Side-chain swaps in a minibinder against an AraC-type domain

The site considered here offers a binder two kinds of chemistry at once. Its strands and loops display valine, leucine, methionine and proline, which favor nonpolar partners, close beside charged groups that need water or a polar partner. The problem is to cover the first kind without stranding the second. The target is an AraC-type arabinose-binding/dimerisation domain-containing protein from Xanthomonadaceae, possibly represented by one domain only. All structures and binding effects below are model predictions, and experiments might show otherwise.

Target sequence: MKTRLSLLLAALAATTLVPAAAHEPPATSAPAPRLADLAPPADGASERKVTPIGQYGATRVMQLQLKAGTTMPAHAAPERVLVVVLAGRGSFGFGTEQVPLHGRQVLHMAPGEEHSVNAETDLDLLLVRIDEATSD

Starting minibinder sequence: SEFFRKVSKSQRKLFPYLFEGGKKLSKEEVKEIYETFKEYINKYKGKEKEYAKTALDIIFKEVAKGESDLEKIKKKNKISDDEFQAFMYYVFVS

In silico complex, binder last:
Amino acid sequence: MKTRLSLLLAALAATTLVPAAAHEPPATSAPAPRLADLAPPADGASERKVTPIGQYGATRVMQLQLKAGTTMPAHAAPERVLVVVLAGRGSFGFGTEQVPLHGRQVLHMAPGEEHSVNAETDLDLLLVRIDEATSD
Amino acid sequence: SEFFRKVSKSQRKLFPYLFEGGKKLSKEEVKEIYETFKEYINKYKGKEKEYAKTALDIIFKEVAKGESDLEKIKKKNKISDDEFQAFMYYVFVS
Repeated sequence: MKTRLSLLLAALAATTLVPAAAHEPPATSAPAPRLADLAPPADGASERKVTPIGQYGATRVMQLQLKAGTTMPAHAAPERVLVVVLAGRGSFGFGTEQVPLHGRQVLHMAPGEEHSVNAETDLDLLLVRIDEATSD
Repeated sequence: SEFFRKVSKSQRKLFPYLFEGGKKLSKEEVKEIYETFKEYINKYKGKEKEYAKTALDIIFKEVAKGESDLEKIKKKNKISDDEFQAFMYYVFVS
């Protein structure tokens, strides 16, 4: 990376993604961003906000923001998931086990592992989803 | 699980189409992806499963016509924030 000014210019280009989405994507690769801003703190009415970040081959990155008090019922993802806790407190449930979360942690979930989520405060998560079925 | 691989494949096709200016989906692909996510959403537990199913139906009606702009679809069809975010969660996150 050249300078912080160069990163700001790249961020401005990413900020104008609507115009980039309006013209032909590059011939050789998907327009997944090299550098992306994450969503600012959510202030909408919904209990949750999902923000797509990018698809990088077999890996997909999403941001999940939950309002304090939100509970997500048990689910299982088809991929391996790394959950990076960006901010807040909450817990993930795995059957009868409850795993408390706070900022600066990474939680791992295996493919097909059922889990539930409870946000104690506003909870900001980065989800890195890795599809291992295509690797072998 | 064969079904989970089908879900992952569908997610990998749909994500760039909706969010990254990816290649257009054929009518066959749109139908297959829709049916896969309809089944996938039905496997989950939760009070907002019906919100996700409603949004899925509306969004894929527009996707079948070649639309890829989710904000335009949401506004045109008056999809609520709860319905839209349930779709995003149950299709791409859970």

The 94-residue binder meets the target mainly through helices 1 and 5. Each variant is made from, and compared with, the best design so far.

1. The swap E20→L, in the binder loop after helix 1, is predicted to weaken binding. The glutamate touches target A32 and hydrogen-bonds to the backbone of target Q55. Leucine lies against target P31, G54 and Q55, but its side chain cannot form a hydrogen bond, and binder F92 also leaves target M62. The new nonpolar contact apparently does not repay these losses.

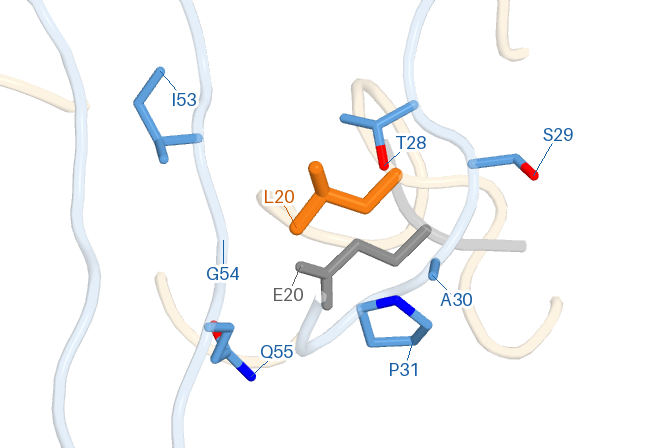
The binder's E20→L swap near target P31, G54 and Q55, with the old side chain gray, the new one orange and target residues blue. Each close-up shows one of several predicted models, with close polar atoms joined by dashes; some don't hold up in repeat predictions, and the text doesn't count them.

2. With Q85→H in binder helix 5, predicted affinity is much lower. Histidine, like glutamine, rests against target R48 and K49 and hydrogen-bonds to the backbone of target V50, so local contacts do not explain the drop. Farther away, binder S8, R12 and E20 lose contacts with target E79, Q55 and A32, respectively. The stiffer ring may seat the whole binder less well.

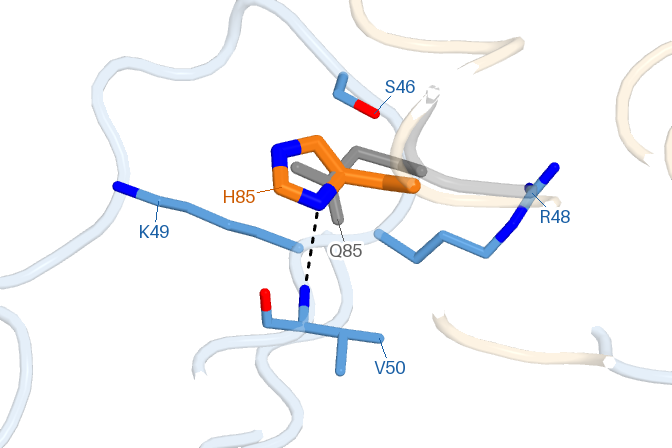
The binder's Q85→H swap beside target R48, K49 and V50.

3. The variant carrying F92→K, also in helix 5, is expected to be a far weaker binder. The phenylalanine covers target M62, and its backbone hydrogen-bonds to target R129. The lysine variant cannot be placed reliably, so its contacts are unknown. A positive charge is plausibly unwelcome beside a methionine and the target's nearby arginines.

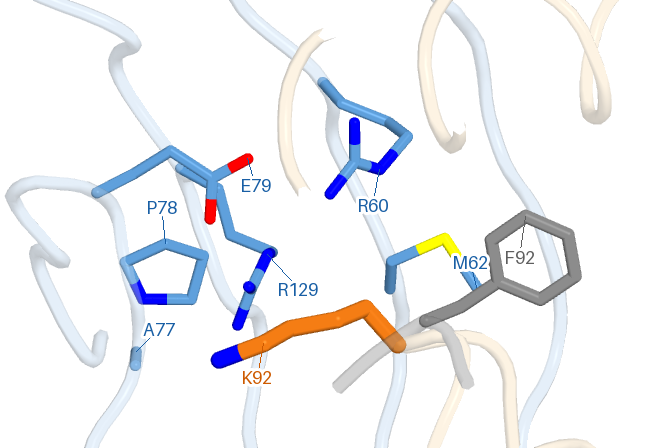
The binder's F92→K swap, superimposed on the earlier design's pose, with target R60, M62 and R129.

4. Combining F19→M in helix 1 with Y44→F in a binder loop is predicted to diminish binding. Methionine keeps the contact with target P52. Phenylalanine stays against target H75 but, lacking tyrosine's hydroxyl, gives up a hydrogen bond to the backbone of target A76. The binder also moves, and its F92 loses target M62. The two swaps' effects cannot be separated.

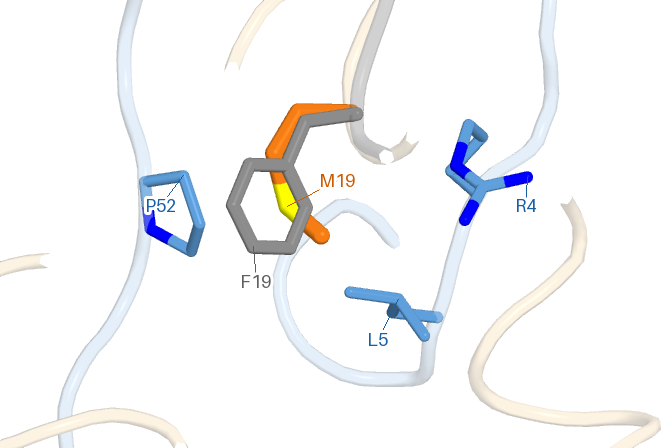
The binder's F19→M swap with target R4, L5 and P52.

5. F19→L alone gives a variant that is predicted to bind worse. Leucine still reaches target P52, yet the binder settles differently: its F15 leaves target M62, and its E20 loses both target A32 and the hydrogen bond to target Q55. A flat ring against proline may help position the neighboring binder residues in a way that a branched chain does not.

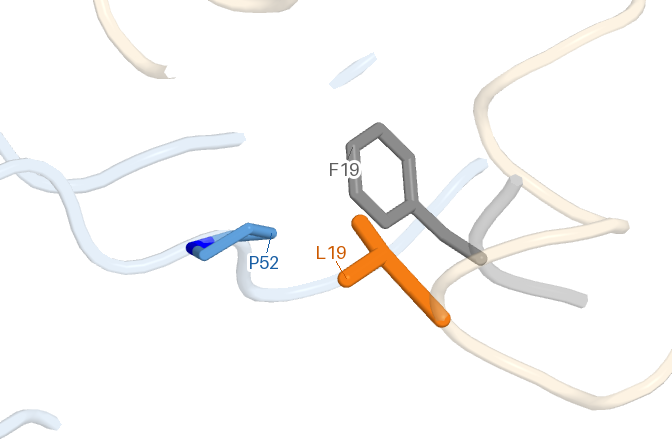
The binder's F19→L swap next to target P52.

6. Predicted affinity is lower when Q11→Y in helix 1 accompanies E20→V. Tyrosine lies against target R60 and E79 without the glutamine's hydrogen bond to R60, while valine trades target A32 and the bond to target Q55 for target P31. Binder F4 and Q85 gain contacts, but binder R12 loses its bond to target Q55 and binder F15 leaves target G54. The lost hydrogen bonds may matter, though neither swap can be singled out.

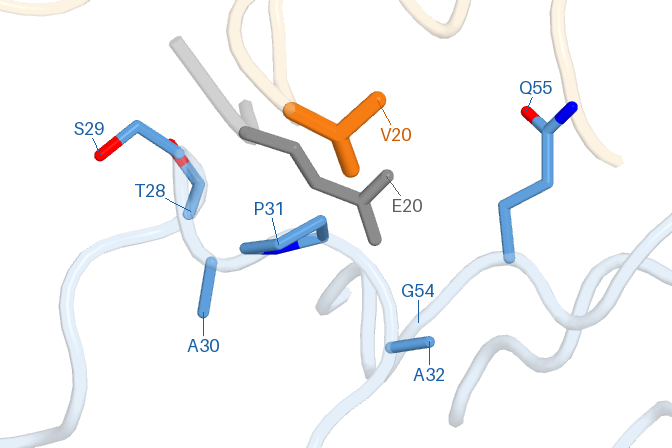
The binder's E20→V swap near target P31, A32 and Q55.

7. M88→I in helix 5 is predicted to weaken binding greatly. Both side chains touch target V50, and the only contact lost is between binder E20 and target A32, which hardly accounts for so large an effect. Isoleucine branches close to the backbone and may fit this spot less well than the slender, flexible methionine.

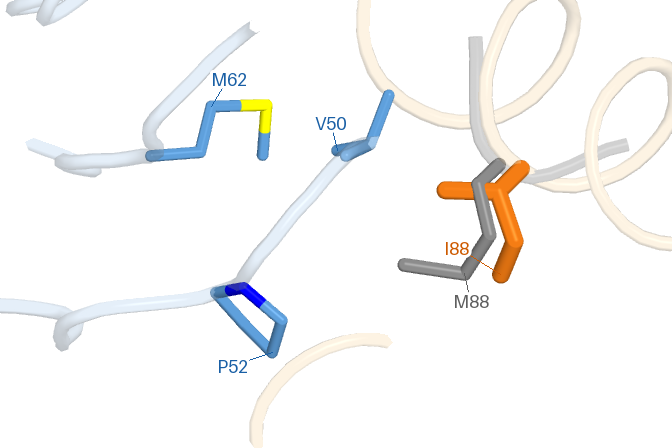
The binder's M88→I swap with target V50, P52 and M62.

8. After D81→W in helix 5, predicted affinity is essentially unchanged. The aspartate only grazes target S46, whereas tryptophan lies against target S46 and K49. Other contacts appear too, including a salt bridge from binder K47 to target E47. Extra contact at this polar margin seems to bring no net benefit, and the aspartate stays.

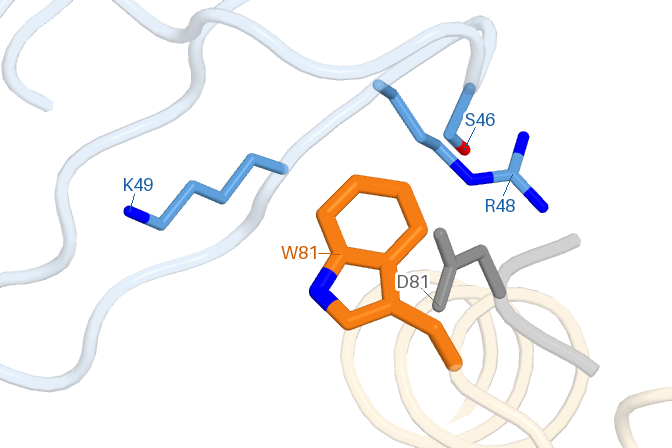
The binder's D81→W swap beside target S46, R48 and K49.

9. The variant with F15→Q in helix 1 and E20→M is expected to be a weaker binder. The phenylalanine spans target P52, G54, Q55, R60 and M62; glutamine keeps only R60, to which it hydrogen-bonds. Methionine spreads over target A30, P31 and P52 through G54, but forfeits the bond to target Q55. Binder V93 also leaves target L127. Losing the ring's broad coverage is a plausible cause, but is not isolated here.

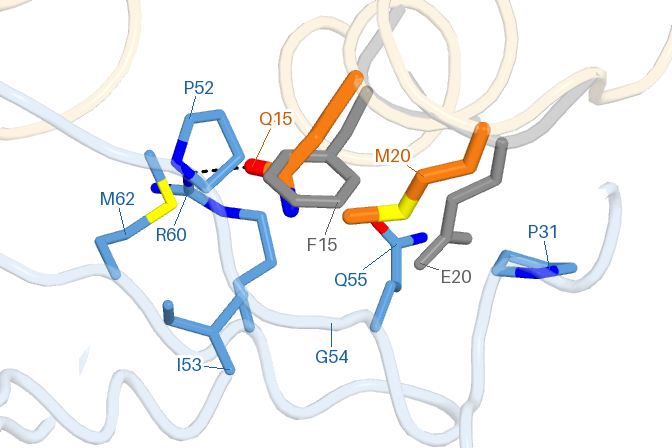
The binder's E20→M and F15→Q swaps with target P31, P52, G54, Q55 and R60.

10. Together, F15→L and A86→P are predicted to diminish binding severely. No trustworthy bound arrangement emerges, so the new contacts are unknown. Leucine removes the aromatic ring from helix 1. Proline replaces an alanine that only brushes target R48, and it could distort helix 5 because it lacks a backbone amide hydrogen. Either swap might be responsible.

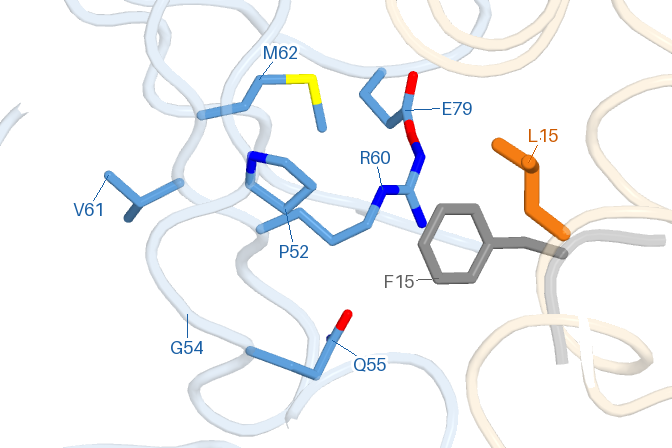
The binder's F15→L swap with target P52, G54, R60 and M62.

11. With F19→Y, the design is predicted to bind much worse. The ring remains against target P52, and the backbone of binder F92 even gains a hydrogen bond to target R60, so the contacts offer no explanation. The added hydroxyl may be crowded or shed water without finding a partner. Taken with F19→L, this suggests that aromatic character and hydrophobicity are each insufficient alone.

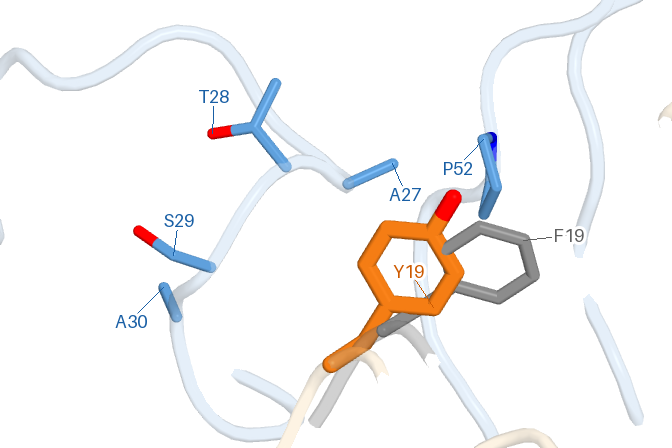
The binder's F19→Y swap near target P52 and the stretch from A27 to A30.

12. Y44→S is predicted to strengthen binding. The tyrosine touches target H75 and hydrogen-bonds to the backbone of target A76, while serine makes no lasting contact. Binder E20 gains target G54, but binder Y89 loses target L64 and binder S94 draws away from target H75. These changes do not explain the gain; perhaps removing a bulky group lets the binder settle more comfortably. This variant becomes the best design so far, and S44 is carried forward.

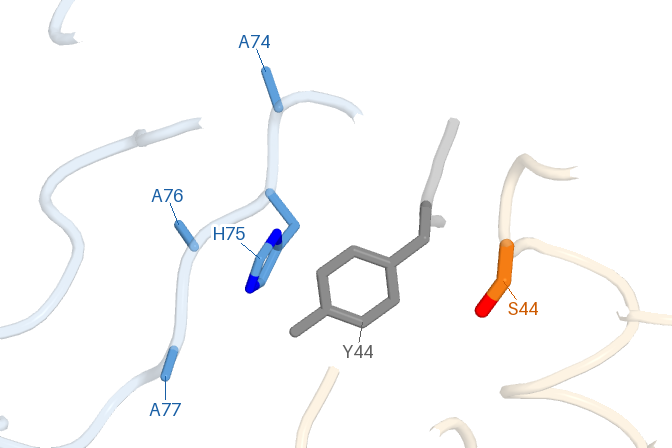
The binder's Y44→S swap beside target A74, H75, A76 and A77.

13. R12→N in helix 1 leaves predicted affinity about where it was. The backbone hydrogen bond to target Q55 survives. The arginine's salt bridge to target D131 and its side-chain contact with target Q55 give way to a hydrogen bond with target R60, and binder Y89 leaves target V50. The salt bridge therefore seems replaceable, but the swap is not kept.

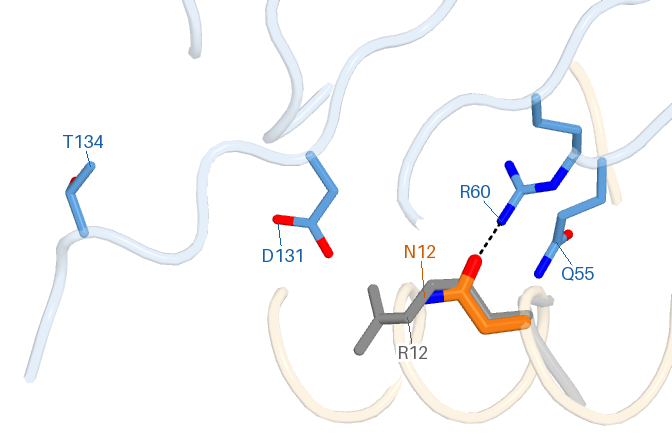
The binder's R12→N swap with target Q55, R60 and D131.

14. Predicted affinity is far lower for F15→G. Glycine holds none of the ring's contacts with target P52, G54, Q55, R60 and M62. The binder repositions, its R12 loses the bond to target Q55, and its E20 leaves target A32 and G54, although its Y89 gains a bond to target H75. The ring appears to anchor this region, and glycine may also loosen the helix.

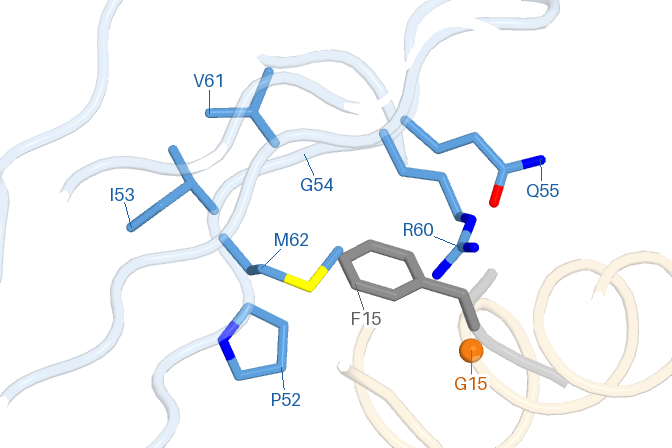
The binder's F15→G swap with target P52, G54, Q55, R60 and M62.

15. Pairing Q11→R with S94→Q, at the binder's C terminus, is predicted to boost binding. Arginine stays against target R60, exchanging the hydrogen bond there for a salt bridge to target E79, despite the like charge of target R129 nearby. Glutamine lies against target H75, which serine only skims. Binder V7 gains target P78 and binder Y89 bonds to target H75, while binder S8 loses target E79 and Y89 loses target V50. Charge pairing and longer reach may each help; both swaps are carried forward in the new best design so far.

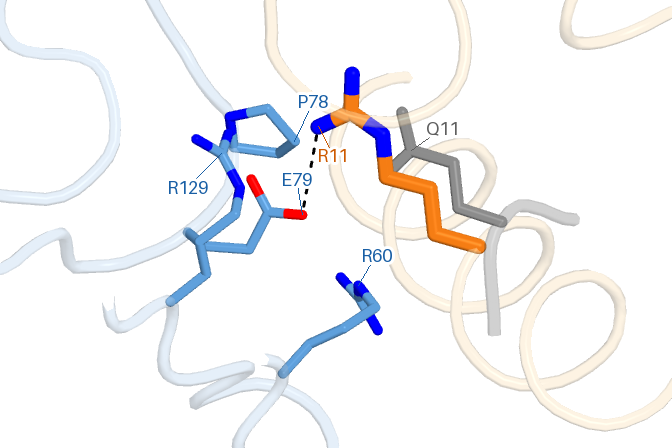
The binder's Q11→R swap with target R60, P78, E79 and R129.

16. The variant with R11→H and Y89→W in helix 5 is expected to be a much weaker binder. Histidine hydrogen-bonds to target R60 and E79, but the salt bridge is gone. Tryptophan keeps target R48, M72 and H75 and adds target V50 and L64, yet loses tyrosine's hydrogen bond to H75. Broader contact evidently does not secure a better prediction, though the cost cannot be assigned to either swap.

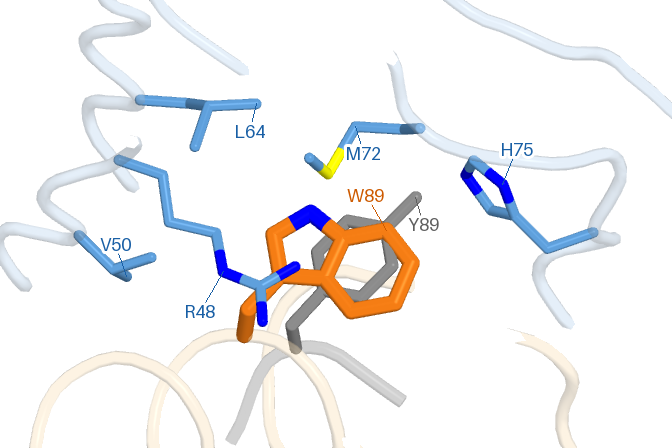
The binder's Y89→W swap among target R48, V50, L64, M72 and H75.

17. R12→W together with D69→E, in a binder loop, is predicted to weaken binding sharply. Tryptophan retains the backbone bond to target Q55, adds contact with target Q55, A58, T59 and D131, and hydrogen-bonds to the backbone of target G57. Glutamate loses the aspartate's contact with target T28. Binder P16 and E20 both lose contact with target Q55, and E20 also leaves target G54. The large ring may displace them, but its effect is not isolated.

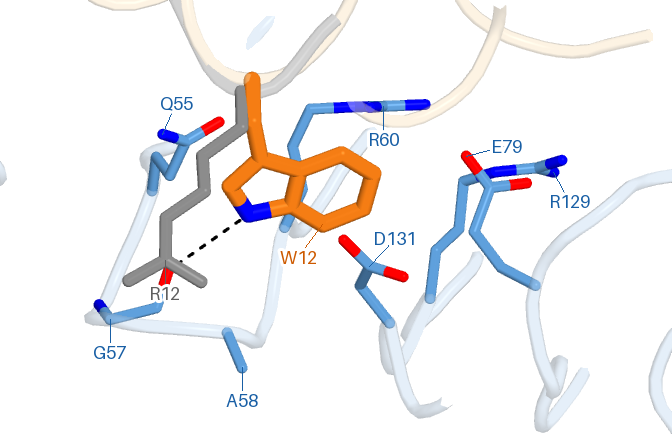
The binder's R12→W swap with target Q55, G57, A58 and D131.

18. With F15→L on its own, predicted affinity is much lower. Leucine touches only target R60, leaving target P52, G54, Q55 and M62. Binder R12 and P16 also lose their hold on target Q55, and binder E20 leaves target A32. A nonpolar side chain seems insufficient without the ring's breadth, which suggests that variant 10 could have suffered even without its proline.

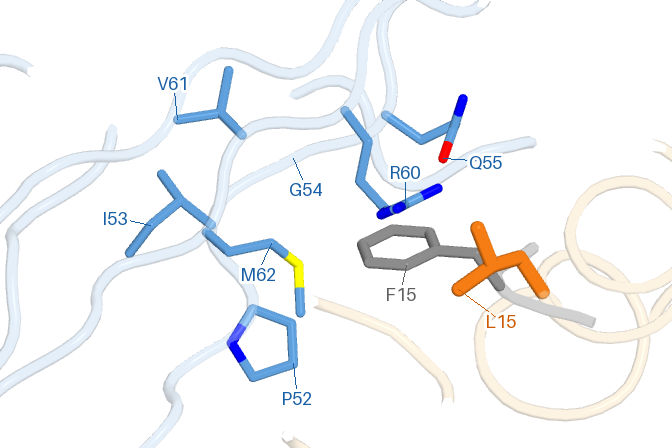
The binder's F15→L swap with target P52, G54, Q55, R60 and M62.

The overall best is variant 15, which carries Q11→R, Y44→S and S94→Q. It is predicted to bind far better than the starting design, and its interface is modelled with confidence.

Final minibinder sequence: SEFFRKVSKSRRKLFPYLFEGGKKLSKEEVKEIYETFKEYINKSKGKEKEYAKTALDIIFKEVAKGESDLEKIKKKNKISDDEFQAFMYYVFVQ

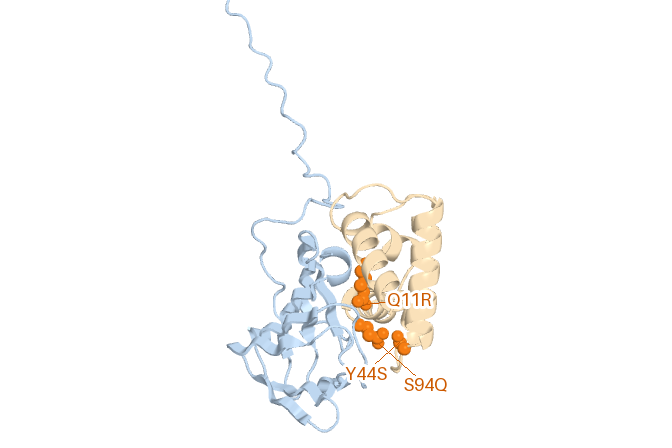
The final complex, with the target pale blue, the binder pale orange and side chains that differ from the start shown as orange spheres.

For this target, the predictions favor a closely fitted nonpolar center. They want phenylalanine at binder position 15, spanning the target from P52 to M62, at 19 against target P52, and at 92 over target M62. Methionine is preferred to isoleucine at binder position 88, against target V50 and P52. Binder Y89 and V93 complete this surface, although neither was varied alone.

Around the center, the predictions favor polar side chains that reach the target's backbone: binder E20 to target Q55, and binder Q85 to target V50. They also favor a small serine at binder position 44 and, as a pair, binder R11 beside target E79 with binder Q94 against target H75. Binder positions 12 and 81 tolerate asparagine and tryptophan, respectively, without predicted gain. The changes to avoid are shrinking binder F15, putting leucine or tyrosine at 19, placing lysine at 92, and assuming that a bulkier side chain will help simply because it touches more of the target.